Side-chain recognition between a minibinder and a PqqD family protein

The target was a PqqD family protein of the HPr-rel-A system from Alphaproteobacteria, and the sequence used may represent a single domain of it. The site lay mainly on its β-strands, where hydrophobic and polar side chains sat side by side.

Target sequence: MSAGPNNDDWVWVANPDHYILHEIGDSTFAFSRVSGTTHMLNLVSRAMLDYLAEHPKTLTQIIAGFAAYLEVPPEECPSGVVRRLFGELDEVGLVERVEP

The starting design was a helical minibinder of 93 residues: SKEEARLESLKLHIQFIVLILLEAKNFEKVKGDIKIILEMLLKKNTKEEVKKAILEELKEKAKIYSPKTIRKVKKFVLSVFEEVVKEVEAENQ

Modelled complex:
Amino acid sequence: MSAGPNNDDWVWVANPDHYILHEIGDSTFAFSRVSGTTHMLNLVSRAMLDYLAEHPKTLTQIIAGFAAYLEVPPEECPSGVVRRLFGELDEVGLVERVEP
Amino acid sequence: SKEEARLESLKLHIQFIVLILLEAKNFEKVKGDIKIILEMLLKKNTKEEVKKAILEELKEKAKIYSPKTIRKVKKFVLSVFEEVVKEVEAENQ
């Protein structure tokens, strides 16, 4: 059964009502109400969180559009880096899957 | 002024600490980051200023949250604060 949807086609969102952000210097501390943990975000991770807070997106869409969102050349955001950044946000409960 | 900016920054950092403790189900999951923030605050502010900011913020939150909740947060945050003060003072000797 190889034809079903995969993780890249799932729709994700960052819901600002479900986390608390606090800036210290050039870093952001984020507390997730979902996971109950804090995480320190650099500027790029914070930008991805904000990108997903704008509207729901699939991982495929994030990979395709994140460099443009950051206003950098596409080679600055290879898919593996984007996947890793996304995965870190998911692990700490800062992004959530939109249920079909 | 620089002093006013410093005290406003202190207040904002303490507001975050208290707010996440009011929301956390397990204080131990957030303790490490709270210690980091308190260490940073103690580099720029006296321990008396930091403790005053903690108590003032808890007083403000007591207007909204139950006394039981405030007592739990107060006990924990002051315990962590005292740990960090001891660590910072030992480091500076």
């Amino acid at each position: 059964m190889s034809a079903g949807p995969n993780n890249d086609d799932w729709v994700w969102v960052a819901n600002p009502d479900h986390y608390i952000l606090h800036e210290i210097g050039d870093s952001t501390f984020a507390f997730s109400r979902v996971s109950g943990t804090t995480h320190m975000l650099n500027l790029v991770s914070r930008a991805m969180l904000d990108y997903l807070a704008e509207h729901p997106k699939t991982l495929t869409q994030i990979i395709a559009g994140f460099a443009a969102y950051l206003e950098v050349p596409p080679e600055e955001c290879p898919s593996g880096v984007v996947r890793r950044l996304f995965g870190e946000l998911d692990e700490v409960g800062l992004v959530e899957r939109v249920e079909p | 002024s620089k002093e006013e900016a410093r005290l406003e920054s202190l207040k904002l950092h303490i507001q975050f600490i208290v707010l996440i403790l009011l929301e956390a189900k397990n204080f131990e999951k957030v303790k490490g980051d709270i210690k980091i923030i308190l260490e940073m605050l103690l580099k720029k502010n006296t321990k008396e200023e930091v403790k005053k900011a903690i108590l003032e913020e808890l007083k403000e939150k007591a207007k909204i949250y139950s006394p039981k909740t405030i007592r739990k947060v107060k006990k924990f945050v002051l315990s962590v604060f005292e740990e960090v003060v001891k660590e910072v003072e030992a480091e500076n000797q």

Every structure and outcome described here was predicted by a model, and no binding was measured. A script chose the swaps, and each variant was built from, and compared with, the working design, meaning the best design up to that point.

The first variant carried Val30→Ile, in the binder's second helix. Val30 had no assignable partners, because the model could not place the starting design on the target with confidence. Predicted affinity increased, and this variant became the working design. Ile30 lay against the target's Phe31, Thr37 and Thr38. Isoleucine keeps the β-branched shape of valine and adds one carbon, which probably gave it the reach to meet the aromatic ring and both threonines.

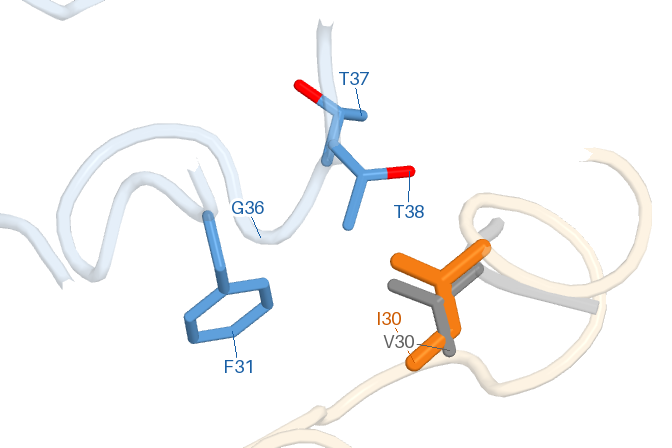
Val30→Ile is shown with target Phe31, Gly36, Thr37 and Thr38, with the old side chain in gray, the new one in orange and the target residues in blue. Only one of the repeated predictions is pictured each time, with dashes for its possible hydrogen bonds; a bond that most other predictions lack is treated as absent in the text.

Met40→His, farther along the same helix, replaced a side chain that rested on the target's Ile24. The modelled interaction got weaker, and methionine was kept. The binder took up a different position, with His40 against target Phe31 and Gly36. A rigid, polar ring may have been a poorer partner for Ile24 than the flexible methionine chain.

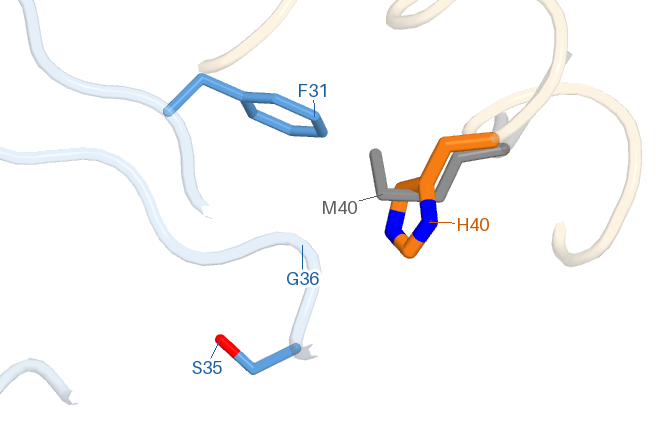
Met40→His is shown with target Phe31, Ser35 and Gly36.

In the first helix, His13→Leu changed a residue that hydrogen-bonded to the target's His22 and packed against both His22 and Ile24. Computed binding went down sharply, and the model no longer found a reliable placement for the binder. A leucine side chain cannot form a hydrogen bond, so losing that polar link was a plausible cause.

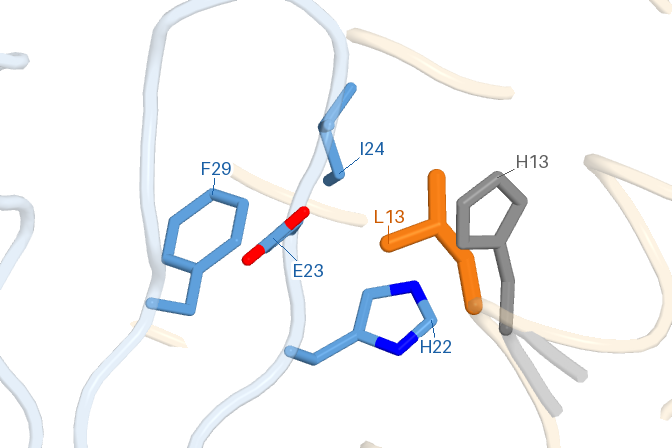
His13→Leu appears beside target His22, Glu23, Ile24 and Phe29.

Phe16→Trp enlarged a ring one helical turn away, which sat among target Ile20, His22 and Phe29. By the model, this variant was less likely to bind, and its position on the target was uncertain. Tryptophan preserved the aromatic character, but its double ring was perhaps too bulky for the space among those side chains.

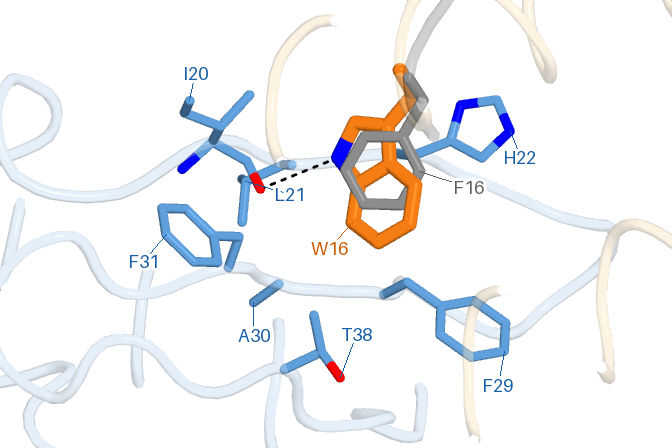
Phe16→Trp is drawn with target residues including Ile20, His22, Phe29 and Phe31.

Phe16→His/Glu23→Val altered the same ring together with the binder's Glu23, a first-helix residue that leaned on target Phe31 and formed a salt bridge with Arg33, in a target loop. Predicted affinity decreased greatly, and no dependable complex emerged. Histidine brought polarity to a largely hydrophobic contact, while valine could not pair with arginine. Either change could have been responsible.

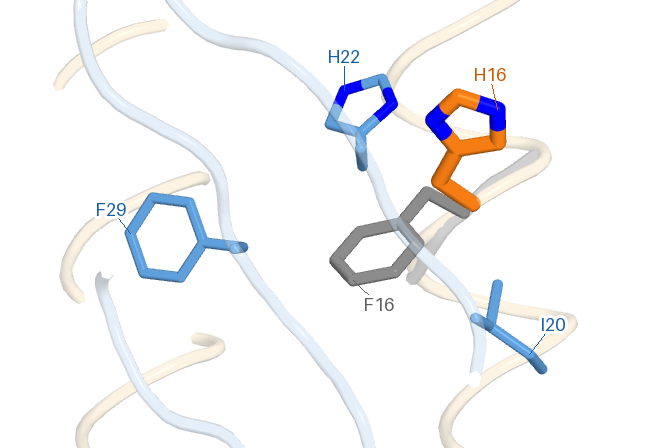
Phe16→His is shown with target Ile20, His22 and Phe29.

Phe16→Arg/Ile30→Leu changed one residue on each of the first two helices, the former facing target Ile20, His22 and Phe29, the latter Phe31, Thr37 and Thr38. The modelled interaction became much weaker, with no trustworthy contacts to inspect. Burying a charge among hydrophobic groups is usually costly, and leucine branches at a different carbon from isoleucine, but the two effects could not be separated.

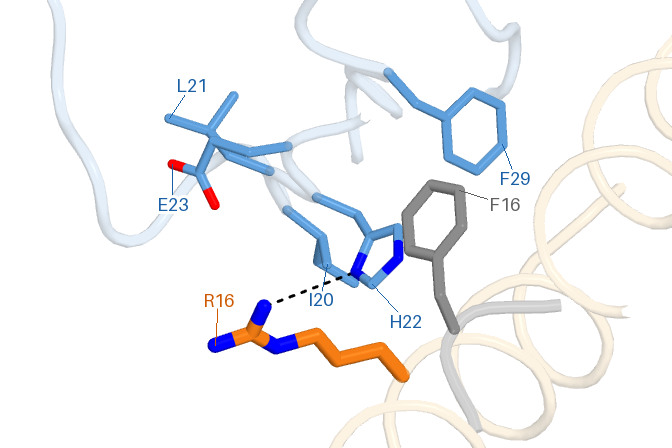
Phe16→Arg appears with target Ile20, Leu21, His22, Glu23 and Phe29.

In Phe16→Ser/Ala24→Phe, the ring facing target Ile20, His22 and Phe29 was removed, and another was added at a binder loop position that touched target Phe31. Computed binding dropped steeply. The binder had no well-defined placement, which suggested that a ring in the loop could not stand in for the one on the helix. The added bulk may also have been an obstacle in itself.

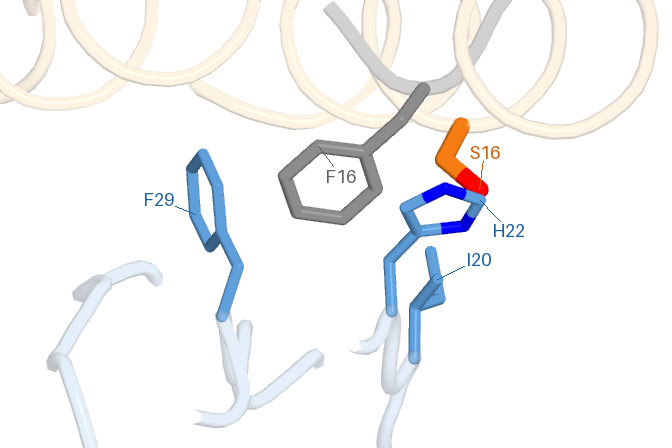
Phe16→Ser is drawn beside target Ile20, His22 and Phe29.

His13→Ile put a branched hydrocarbon in place of the binder histidine that contacted target His22 and Ile24. The model rated this variant far less likely to bind and could not settle on a bound arrangement. As with leucine, the side-chain hydrogen bond to His22 was impossible, and greater hydrophobicity apparently did not make up for it.

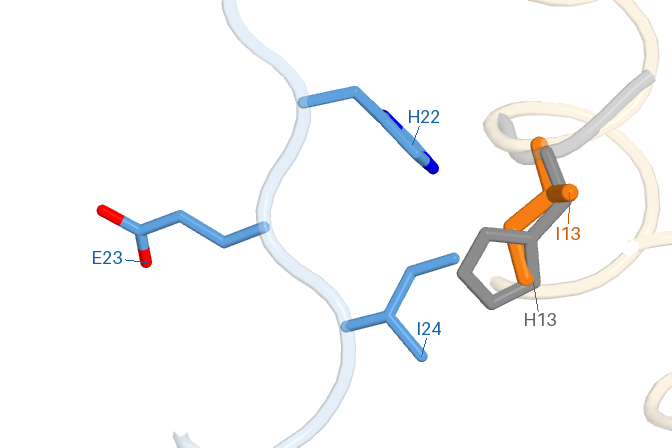
His13→Ile is shown with target His22, Glu23 and Ile24.

Glu23→Asp/Lys29→Gln shortened the binder acid that met target Phe31 and Arg33, and neutralized a second-helix lysine lying against target Thr37. There was a large decrease in predicted affinity, and the complex was poorly defined. Aspartate keeps the charge of glutamate but is one methylene shorter, so it may have fallen short of Arg33. A cost from the lysine swap could not be excluded.

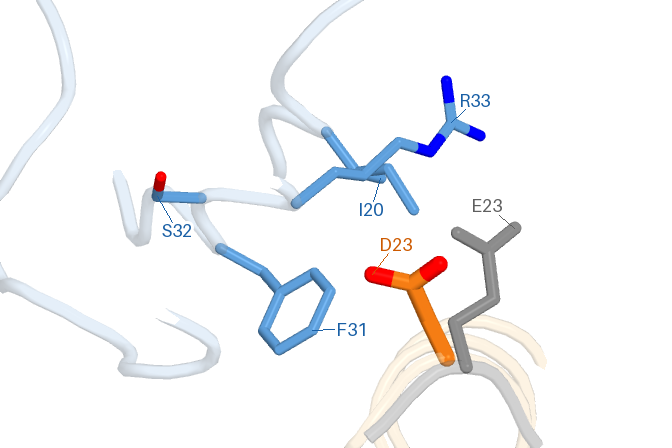
The binder's Glu23→Asp swap appears with target Ile20, Phe31, Ser32 and Arg33.

Glu23→Asp/Ile37→Leu combined the same shortening with a swap in the second helix, where Ile37 touched target Ile24 and Phe29. The modelled interaction weakened severely, again without a credible placement. The shared aspartate made lost reach an economical explanation for both results, although that swap was never tested alone. The working design still differed from the start only by Ile30.

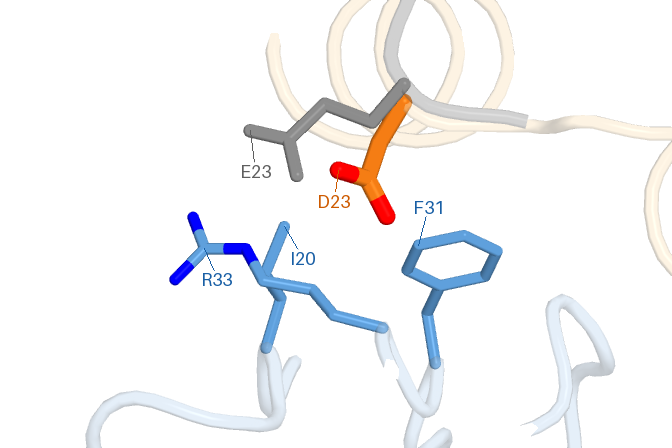
The binder's Glu23→Asp swap is drawn with target Ile20, Phe31 and Arg33.

His13→Ser/Met40→Lys replaced the histidine that bonded to target His22 and touched Ile24, along with the methionine that also rested on Ile24. Computed binding went up markedly, and both swaps joined Ile30 in the working design. Ser13 kept the hydrogen bond and packing with His22 but no longer reached Ile24, while Lys40 still lay against Ile24, presumably through its methylene chain. New contacts appeared elsewhere: binder Phe16 met target Phe31, binder Ile36 met Phe29, and binder Leu41 met Ile24. A smaller hydrogen-bonding residue may have let both helices settle closer to the strands, but the gain could be assigned only to the pair.

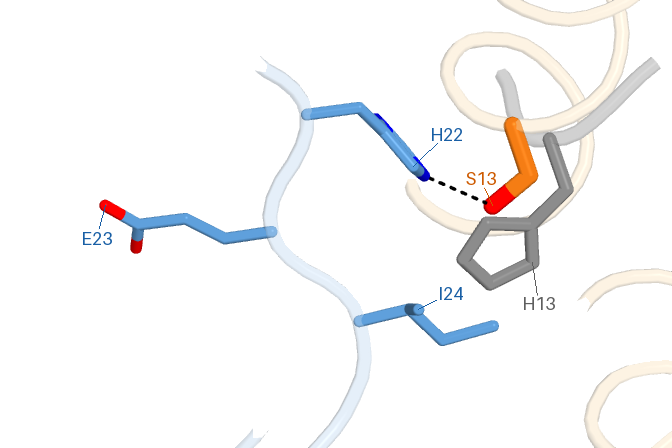
His13→Ser is shown beside target His22, Glu23 and Ile24.

Asp33→Val/Ile37→Trp changed neighboring turns of the second helix. Asp33 had packed against target Phe29 and Thr38 and hydrogen-bonded to the latter, while Ile37 had touched Ile24 and Phe29. Predicted affinity fell a long way, and the model could not dock the variant with any certainty. Valine gave up the hydrogen bond and tryptophan probably crowded the interface, though their separate costs were unknown.

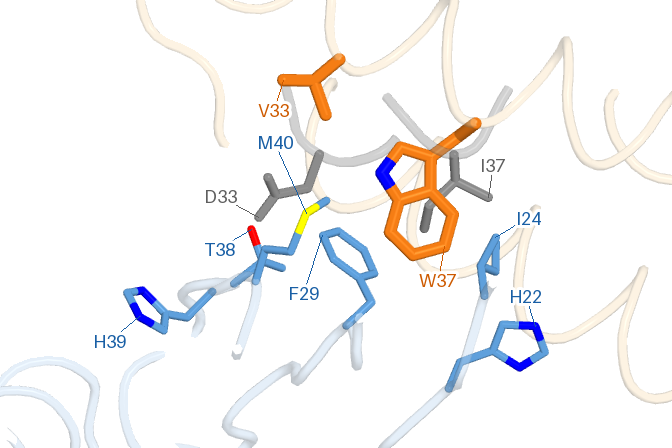
Asp33→Val/Ile37→Trp appears with target His22, Ile24, Phe29, Thr38, His39 and Met40.

Ser13→Arg/Asp33→Glu lengthened the two binder side chains that hydrogen-bonded to target His22 and Thr38, respectively. Binding became much less likely, by the model, and no clear bound geometry remained. Both new residues could form hydrogen bonds in principle, so the difficulty may have been fitting a longer side chain, or arginine's charge, where a short one had sufficed.

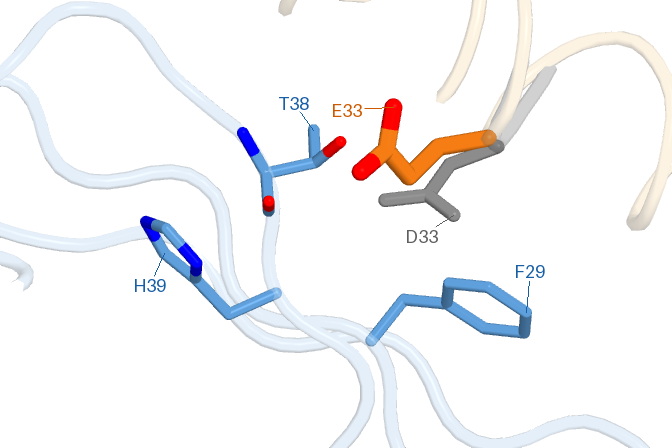
Asp33→Glu is drawn with target Phe29, Thr38 and His39.

Leu12→Ile/Leu19→Asp involved two first-helix leucines, of which Leu12 only grazed target His22 and Leu19 rested on target Ile20. Computed binding was essentially unchanged, and the swaps were not carried forward. Ile12 made the same glancing contact, whereas Asp19 had no lasting partner. The contact at position 19 therefore seemed dispensable, perhaps because it lay at the rim, where an acid could turn toward water.

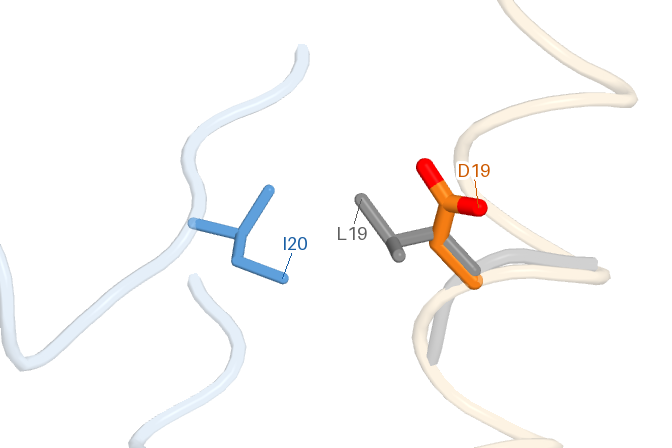
Leu19→Asp is shown beside target Ile20.

Ile64→Glu introduced a charge in the third helix, at a position with no persistent contact with the target. Predicted affinity stayed about level, and the working design was retained. Glu64 also stayed clear of the target, consistent with a position outside the interface.

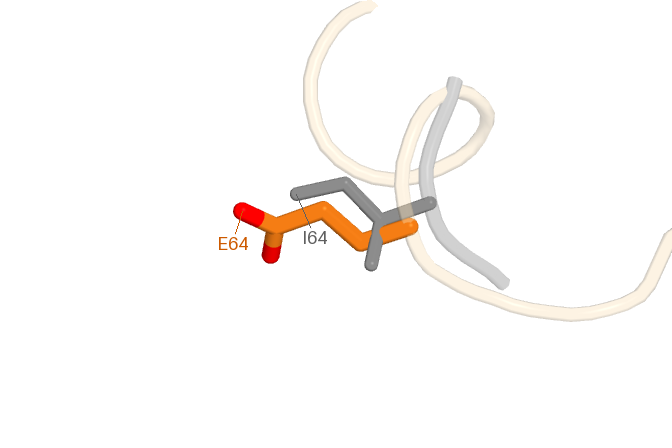
Ile64→Glu is shown with no target residue near enough to draw.

Lys11→Arg exchanged one positive side chain for another in the first helix, where the lysine had no regular partner on the target. The modelled interaction got far weaker. The binder sat differently, yet Arg11 made no consistent contact either. The contacts did not explain this result.

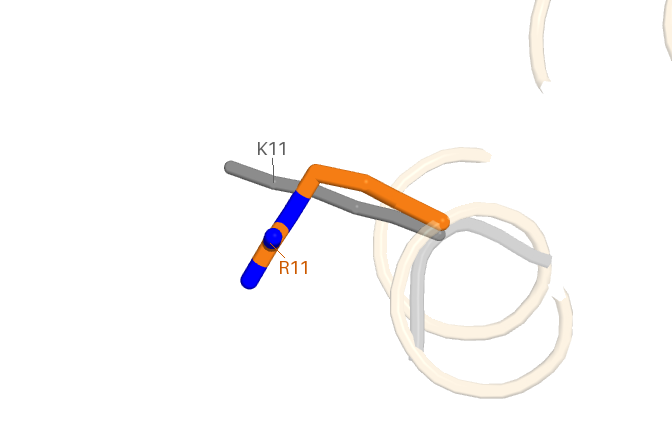
Lys11→Arg is shown with no target residue within drawing distance.

Gln15→Lys/Lys40→Asn changed a first-helix glutamine that did not steadily engage the target, and the lysine that lay along target Ile24. Computed binding went down heavily, leaving the binder's placement in doubt. Short, polar asparagine probably could not cover Ile24 as methionine and lysine had, although the new charge at position 15 might also have contributed.

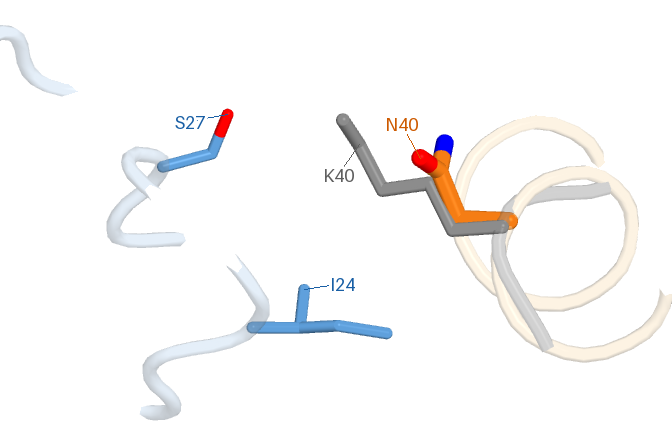
Lys40→Asn appears with target Ile24 and Ser27.

Ile30→Ala trimmed the binder side chain that met target Phe31, Thr37 and Thr38 to a methyl group. Predicted affinity decreased sharply. Ala30 held no stable contact, and the binder shifted to another arrangement. Together with the earlier gain over valine, this single swap suggested that position 30 needed enough hydrocarbon to span the gap to the strands.

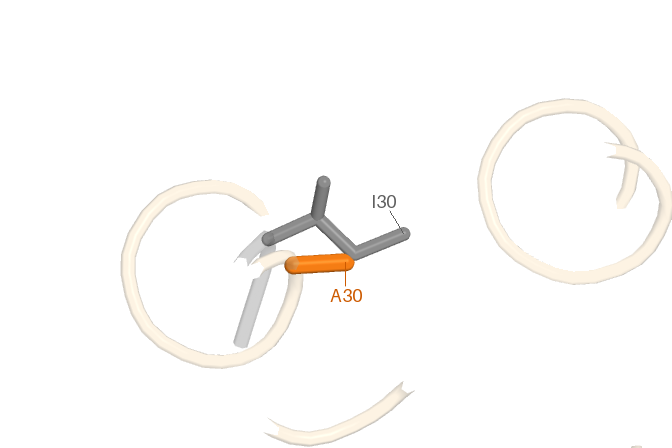
Ile30→Ala is shown with no target residue close enough to include.

Ile30→Gln/Asp33→Leu made the binder's hydrophobic contact with target Phe31, Thr37 and Thr38 polar, and its polar contact with Phe29 and Thr38 hydrophobic. According to the model, the variant was far less likely to bind. Both new residues nevertheless engaged the target: Gln30 hydrogen-bonded to the backbone of Gly36 and Thr38 and to the Thr38 side chain, and Leu33 lay against Phe29, Thr38 and His39. Interface hydrogen bonds replace bonds to water, so the new ones may not have repaid the loss of the isoleucine's packing and the aspartate's bond.

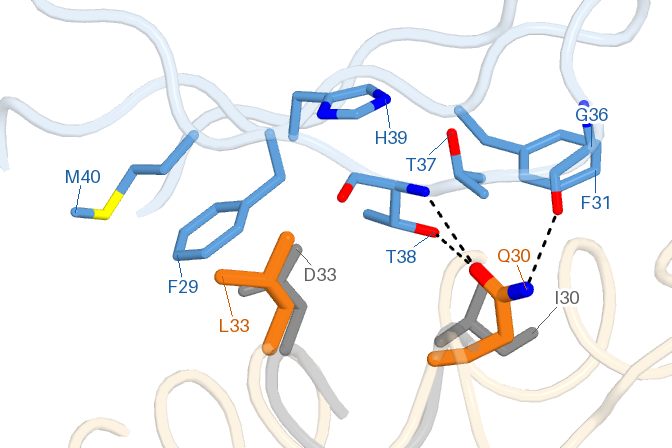
Ile30→Gln/Asp33→Leu is drawn with target residues including Phe29, Phe31, Gly36, Thr37, Thr38 and His39.

The best design overall carried His13→Ser/Val30→Ile/Met40→Lys. Its predicted affinity was far higher than that of the starting design, and its interface was modelled with confidence.

Final sequence: SKEEARLESLKLSIQFIVLILLEAKNFEKIKGDIKIILEKLLKKNTKEEVKKAILEELKEKAKIYSPKTIRKVKKFVLSVFEEVVKEVEAENQ

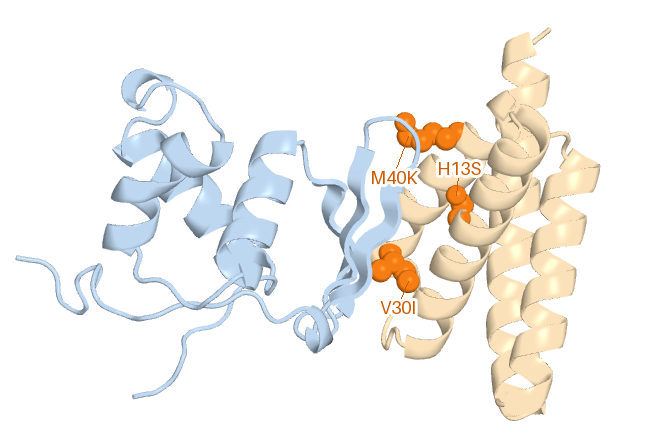
The whole final complex is shown with the target in pale blue, the binder in pale orange and the side chains that differ from the start as orange spheres.

For this target, the predictions favored two helices laid against the strands, with closely sized hydrophobic side chains at the center. Single swaps supported phenylalanine at binder position 16, which in the best design touched target Ile20, Leu21, His22, Phe29 and Phe31, and isoleucine at position 30, against Phe31, Thr37 and Thr38. The binder's Ile20, Ile36, Ile37 and Leu41 extended this surface over target Phe31, Phe29 and Ile24, though none was varied alone. At position 40, a long, flexible chain able to lie along target Ile24 was preferred.

Around that center, the predictions favored polar partners of matching length: serine at binder position 13 for target His22, aspartate at 33 for Thr38, and glutamate at 23 for Arg33. These preferences rested largely on paired swaps. Binder positions 12, 19 and 64 tolerated the changes tried, but position 11 showed that a lack of contact did not guarantee tolerance. The swaps to avoid, by the model, were those that put a hydrocarbon at 13, resized the ring at 16 or made it polar, trimmed the side chain at 30, placed a shorter polar residue at 40, or altered the reach or charge of the acids at 23 and 33.